Mutating a helical minibinder against a Salibaculum phasin domain

A tryptophan, flanked along its helix by methionines, marks this largely hydrophobic site on the phasin domain-containing protein from Salibaculum. The binder was a 76-residue design with two helices. All structures and outcomes here were computed, and none came from an assay.

Target sequence: MTKKDKTADDPMGQVSEMMAQWQKMGLGAMNNMGAGWMEAMSDMGSEWLHFVSERVAKDVDFQHKLLHAKSPQDIQKIQSEFFQAAVDDYANETGKMVQLSRKVFEPDKDDG

Starting binder: MTDERRRAFREFLSLIRRAQVGLLRQNQAYYRDYAARTDDPEVQRLIREYIDEIQRAIDIINAGTDEALAIADAAA

Predicted starting complex, target first:
């Protein structure tokens, strides 16, 4: 592979690909979309980018703490700080996607 | 809503799902490797519990993305 073509096993490459495809979708939306749809897509893109940035930082922080933990008690303490928050974060972000779908596809909601 | 808007939105949701699940699966791989390098069975157990929690997050993402896609399809 001369470059990271699929980026299937590289999440950082997947994020970069998403940014490029997001720009492509924005250009296509300008040709055929209303202002309200474009605003909703822009808002969701910004929300998602912020969410990913925060999740990566939290995951890196957790991994760094693991490198310095050498006992089960240390790991259990670290897990108690991160355990439920990660699932809750993804559940909340997924709910925003569902709400965006309703907002975008409700009848006559193109007026921006 | 035009078919082009719907198609673009579906591509957007699919891309987000791939990125989110990919990040979570890479985290699972990291933690499996960490557990394989430790000799303490209690540490191994705690790390496996976290891997299972990550799997729950993956399941939530897939279910929610399917719901969002279904809403987009129903609008057709």

In each round, a script mutated the best design so far, and the variant was compared with that design. Mutations always refer to the binder.

Round 1 combined p.Glu53Phe and p.Ala75Leu. Binder Glu53 had rested against target Phe83 and Val87, and Ala75 against target Phe105. The variant ranked far worse and had no reliable binding pose. Both replacements were bulkier, so crowding was a possible cause.

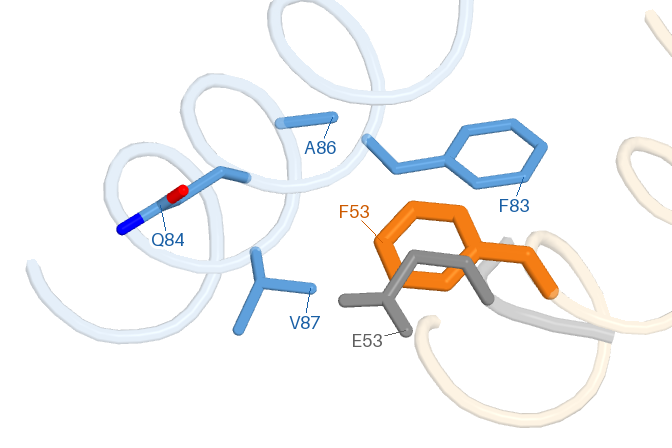
The p.Glu53Phe mutation near target Phe83 and Val87, with the old side chain gray, the new one orange and target residues blue. Here and below, any dashes link polar atoms that lie close in one sampled model; the description keeps to bonds found in a majority of the models.

Round 2 paired p.Arg6Phe with p.Phe12Tyr. Binder Arg6 had only grazed target Phe105, whereas Phe12 sat among target Trp22, Met25, Met41, Met44 and Gly45. The result was a much poorer predicted binder that could not be placed with confidence. Tyrosine's hydroxyl may have lacked a partner in that greasy pocket.

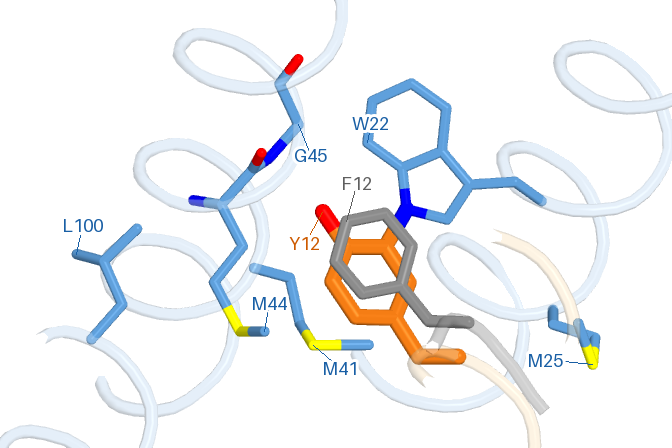
The p.Phe12Tyr mutation among target Trp22, Met25, Met41 and Met44.

Round 3 tried p.Arg6Phe and p.Phe12Tyr again, adding p.Phe9Gln. Binder Phe9 had contacted target Met41, Leu100, Ser101 and Phe105. This variant also ranked far lower, with an uncertain pose. Because the other two mutations had already fared badly, it revealed little about glutamine itself.

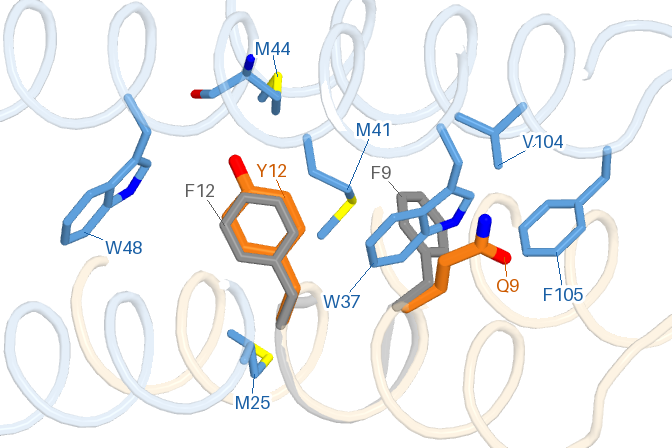
The p.Phe12Tyr and p.Phe9Gln mutations, overlaid on the earlier pose, near target Trp37, Met41 and Phe105.

Round 4 introduced p.Arg5Gln, p.Leu23Gly and p.Gln26Glu. Binder Arg5 had touched target Met33 and Trp37 and formed a salt bridge with Asp110, while Leu23 and Gln26 both met target Pro11. The trio was predicted to stabilize the complex greatly and was carried forward. Gln5 kept only Trp37, and Gly23 and Glu26 had no lasting contacts. However, binder Phe12 gained target Val15 and Met18, and Glu4 reached target Met25. Less bulk near Pro11 may have let the target settle around Phe12, though no single mutation could be credited.

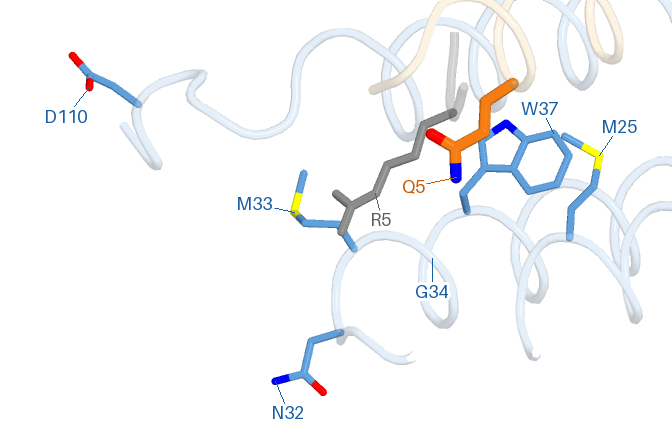
The p.Arg5Gln mutation near target Met33, Trp37 and Asp110.

Round 5 made p.Ile16Leu and p.Glu67Phe. Binder Ile16 had lain against target Trp48 and Met97, and Glu67 had touched target Val98 and paired with Arg102. The design ranked far worse, and no dependable pose emerged. Phenylalanine could not form that salt bridge, and leucine's different branching may also have mattered.

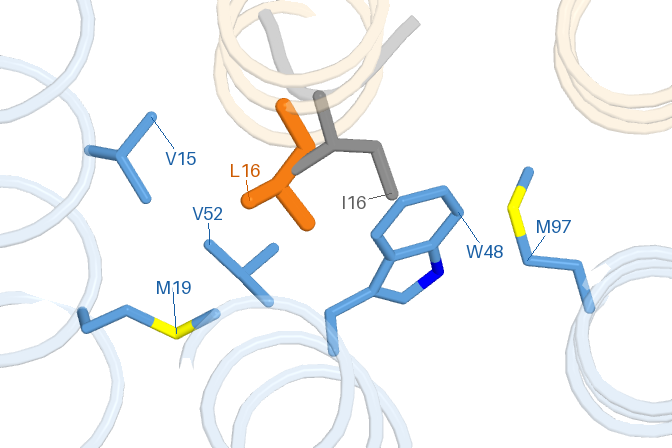
The p.Ile16Leu mutation beside target Trp48 and Met97.

In round 6 came p.Phe9Tyr and p.Asn27Leu. Binder Phe9 had been nestled among target Met41, Met44, Ser101 and Phe105, while Asn27 hydrogen-bonded to target Asp59. Together they were predicted to destabilize the complex severely, leaving its arrangement unclear. Adding a hydroxyl in mostly nonpolar surroundings or removing a hydrogen bond could each have been responsible.

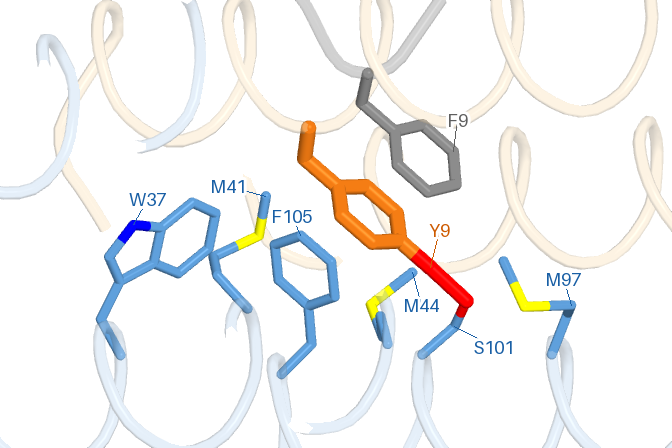
The p.Phe9Tyr mutation among target Met41, Met44, Ser101 and Phe105.

Round 7 brought p.Tyr50Val, p.Gly64Asn and p.Ala68Asn. Binder Tyr50 had leaned on target Phe62, Phe82 and Phe83. Gly64 had skimmed target Thr94 and Val98, and Ala68 had touched target Val98, with a backbone hydrogen bond to Ser101. The variant ranked lower. Its pose shifted, Val50 kept only Phe83, neither asparagine made steady contact, and binder Glu67 lost its salt bridge. Larger residues at 64 and 68 may have pushed the helices apart.

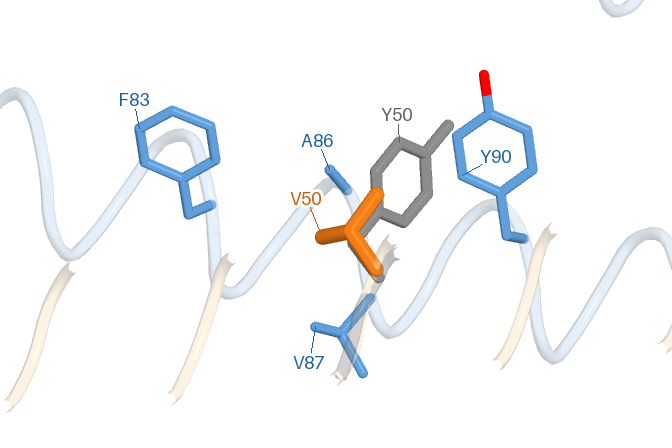
The p.Tyr50Val mutation near target Phe83 and Val87, with the old binder overlaid on the new pose.

Round 8 coupled p.Tyr50Val with p.Met1Phe, where the binder's methionine had touched target Trp37 and Phe105. This was a poorer predicted binder. Phe1 met target Trp37 and Val104, while Val50 reached target Phe62, Gln79 and Phe83 but not Phe82. With both valine variants ranking lower, a small side chain seemed a poor substitute for the aromatic ring.

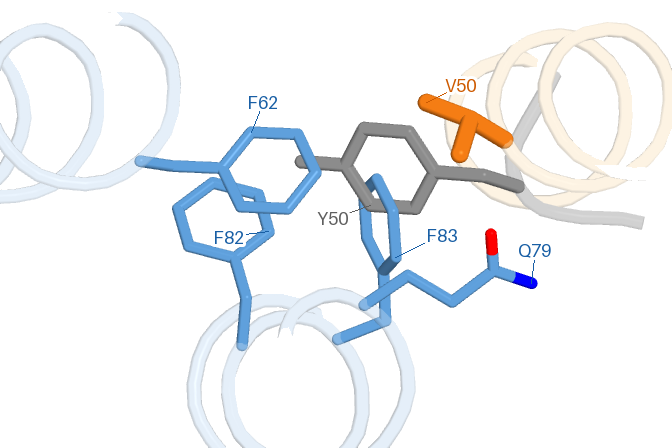
The p.Tyr50Val mutation near target Phe62, Gln79, Phe82 and Phe83.

Round 9 combined p.Glu11Ala, p.Leu15Thr and p.Ile16Leu. Binder Glu11 had brushed target Met18, Leu15 had contacted target Gln14 and Met18, and Ile16 had met target Trp48 and Met97. The variant ranked far worse. Thr15 retained only Met18, Leu16 traded Met97 for Met44, and binder Phe12 lost target Val15. Packing around the first helix had probably loosened, and threonine also favors helices less than leucine does.

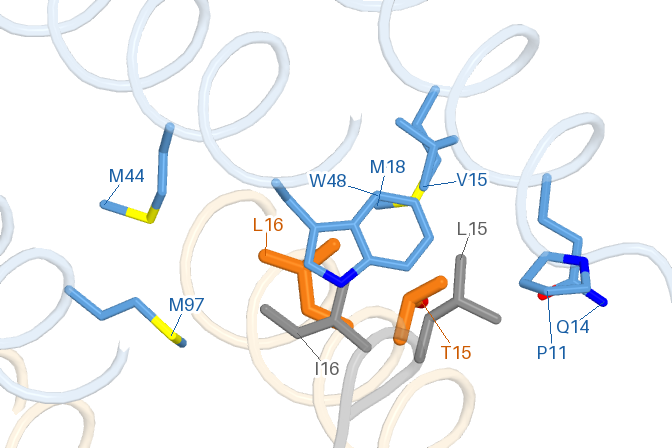
The p.Ile16Leu and p.Leu15Thr mutations near target Gln14, Met18, Trp48 and Met97.

Round 10 tested p.Phe12Arg, p.Tyr34Met and p.Tyr50Leu. Binder Phe12 had occupied its methionine-rich pocket, Tyr34 had touched target Leu66 and hydrogen-bonded to its backbone, and Tyr50 had met the target's phenylalanine cluster. A far poorer predicted binder resulted. Arg12 kept target Trp22, Met41 and Met44 but lost Val15, Met18 and Gly45. Met34 lacked the hydrogen bond, and Leu50 lost target Phe82 and Phe83. Placing a charge in a nonpolar pocket was probably costly.

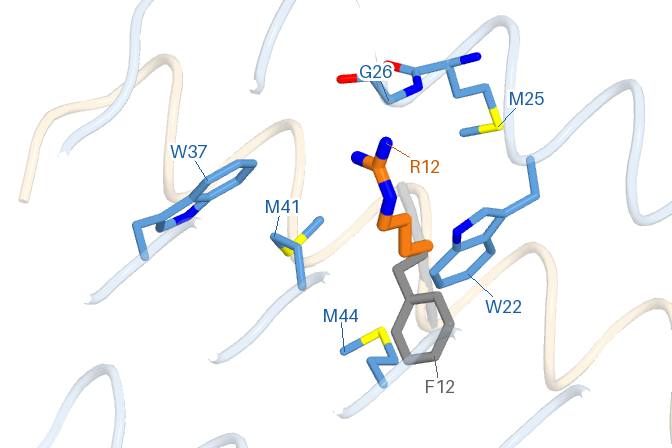
The p.Phe12Arg mutation near target Trp22, Met41 and Met44, with the old binder overlaid on the new pose.

Round 11 made p.Gln20Asp and p.Glu53Asp. Binder Gln20 had rested on target Trp48, and Glu53 on target Phe83 and Val87. The pair ranked better and joined the round 4 mutations in the best design so far. Asp20 hydrogen-bonded to Trp48 and touched target Tyr90, while Asp53 kept Phe83. Binder Tyr31 and Ile54 also gained Phe83, although Asn27 lost its bond to target Asp59. A carboxylate can accept a hydrogen bond from tryptophan's ring NH, which plausibly helped, but the two mutations were not separated.

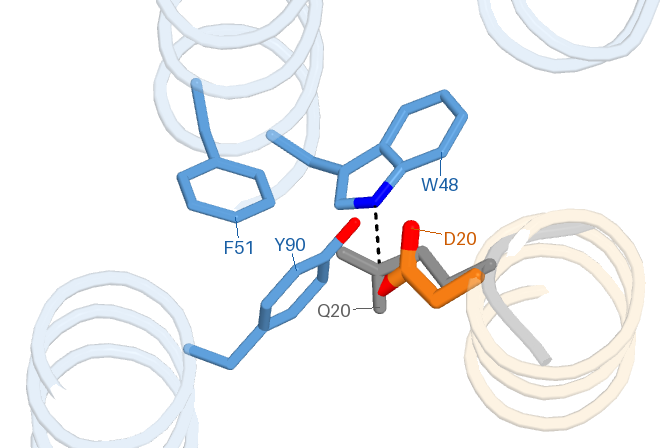
The p.Gln20Asp mutation beside target Trp48 and Tyr90.

Round 12 applied p.Phe9Tyr, p.Glu11Gln and p.Tyr50His. Binder Phe9 had lain between target Met41 and Phe105, Glu11 had grazed target Met18, and Tyr50 now lay along target Gln79, Ser80 and Phe83. The design ranked far lower, without a trustworthy pose. As in round 6, the hydroxyl at position 9 was a suspect, as was the smaller, more polar ring at 50.

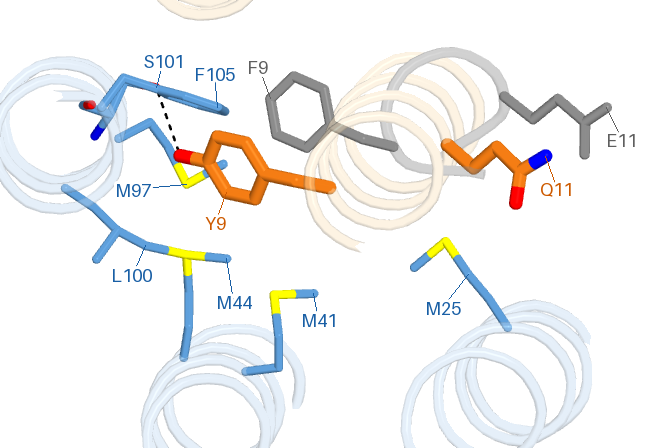
The p.Phe9Tyr and p.Glu11Gln mutations, with target Met41, Met44 and Phe105.

Round 13 introduced p.Glu4Lys, p.Tyr31Val and p.Ala75His. Binder Glu4 had touched target Met25, Tyr31 had met target Phe83 and hydrogen-bonded to Gln79, and Ala75 had contacted target Phe105. The ranking was essentially unchanged, and the mutations were not kept. Lys4 and Val31 made only glancing contacts, but His75 touched target Phe105 and Glu106, and binder Asn27 regained target Asp59. Gains may have offset losses. Position 75 evidently had room for a larger residue, making Phe53 the likelier problem in round 1.

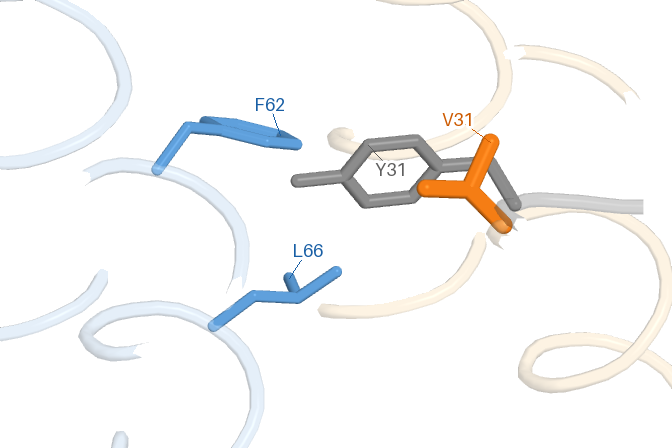
The p.Tyr31Val mutation near target Phe62 and Leu66, with the old binder overlaid on the new pose.

Round 14 combined p.Gln5Glu, p.Phe9Val and p.Leu15Glu. Binder Gln5 had touched target Trp37, Phe9 had filled its pocket beside target Phe105, and Leu15 had met target Gln14 and Met18. The set was predicted to destabilize the complex strongly, and its pose was unresolved. Valine probably left a cavity, while the glutamates brought charge toward nonpolar surfaces.

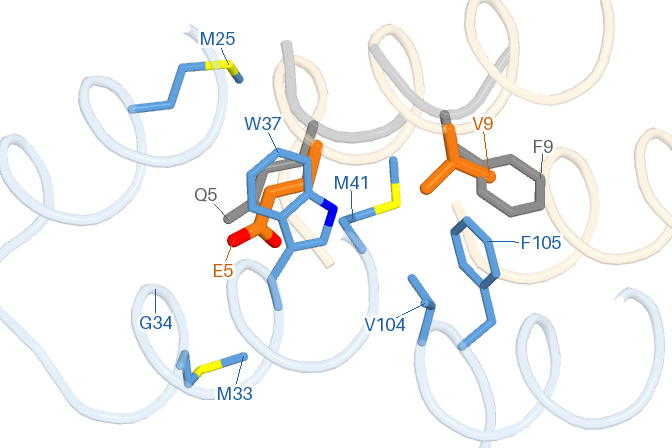
The p.Phe9Val and p.Gln5Glu mutations, overlaid on the earlier pose, near target Trp37, Met41 and Phe105.

Round 15 tried p.Gln5Met, p.Phe12Thr and p.Arg56Tyr. Binder Gln5 had rested on target Trp37 and Phe12 among target Val15, Met18, Trp22, Met44 and Gly45, whereas Arg56 had no stable partner. The variant ranked far worse and could not be positioned reliably. Threonine was probably too small and polar for the pocket.

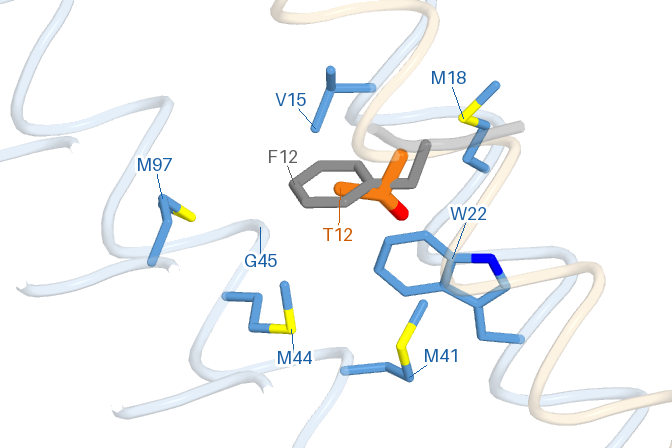
The p.Phe12Thr mutation, overlaid on the earlier pose, among target Met18, Trp22 and Met44.

Round 16 made p.Ile60Leu, p.Ile71Val and p.Ala72Ile. Binder Ile60 had contacted target Ala91 and Thr94, Ile71 target Arg102 and Phe105, and Ala72 target Phe105. Though all remained nonpolar, this was a much poorer predicted binder. Leu60 scarcely reached its partners, Val71 exchanged Phe105 for Glu106, and Ile72 kept Phe105. Binder Ile54 and Ala57 also lost target Phe83 and Tyr90, respectively, suggesting that the second helix depended on shape as well as hydrophobicity.

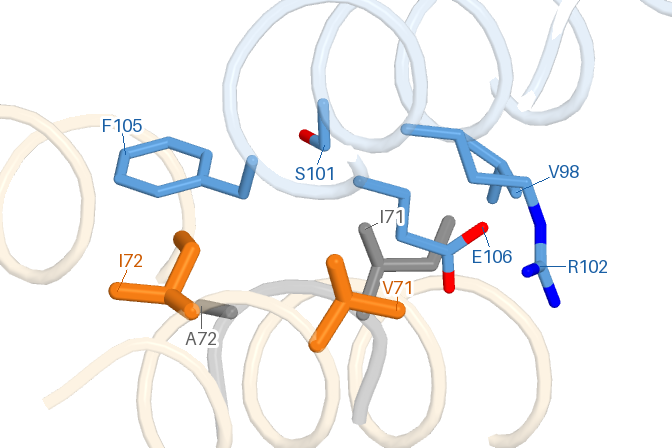
The p.Ile71Val and p.Ala72Ile mutations near target Arg102, Phe105 and Glu106.

Round 17 brought p.Ala8Trp, p.Phe9Trp and p.Leu24Tyr. Binder Ala8 had touched target Met25 and Trp37, Phe9 target Met41, Met44, Ser101 and Phe105, and Leu24 target Tyr90. The design ranked far lower and yielded no credible pose. Enlarging all three side chains probably overfilled the interface.

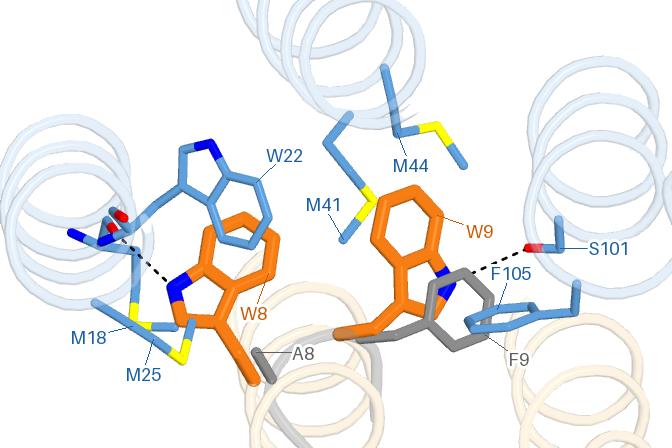
The p.Phe9Trp and p.Ala8Trp mutations near target Met25, Met41 and Phe105.

The best design overall was that of round 11, carrying p.Arg5Gln, p.Gln20Asp, p.Leu23Gly, p.Gln26Glu and p.Glu53Asp. It ranked far better than the start, and its interface was predicted with confidence.

Final binder: MTDEQRRAFREFLSLIRRADVGGLRENQAYYRDYAARTDDPEVQRLIREYIDDIQRAIDIINAGTDEALAIADAAA

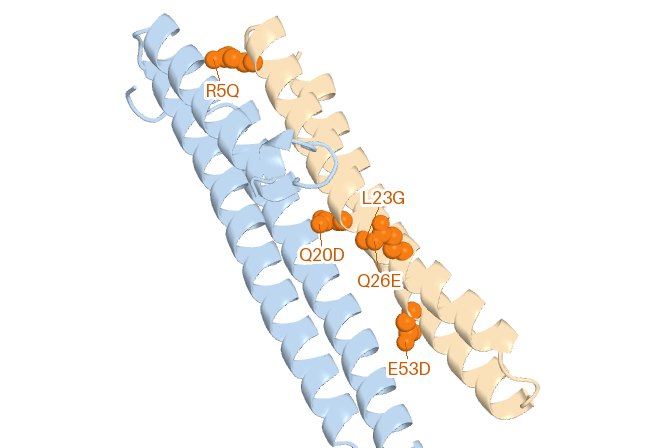
The final complex, with the target pale blue, the binder pale orange and side chains that differ from the start as orange spheres.

The predictions favored phenylalanine at binder positions 9 and 12, within the target's methionine-rich pockets. Every variant that made either one smaller, larger or more polar ranked far worse, although other mutations always came along. They also favored keeping binder Ile16 against target Trp48 and Met97, Tyr50 against target Phe83, and Glu67 paired with target Arg102, with the existing isoleucines at 60 and 71 and small residues at 8, 64, 68 and 72.

The gains came with shorter or similarly sized side chains around that core: binder Gln5, Gly23 and Glu26 as one set, and Asp20, bonded to target Trp48, with Asp53 as another. The predictions argued against putting hydroxyls or charges in the nonpolar pockets, adding bulk where helices already met closely, and assuming that one hydrophobic residue could stand in for another.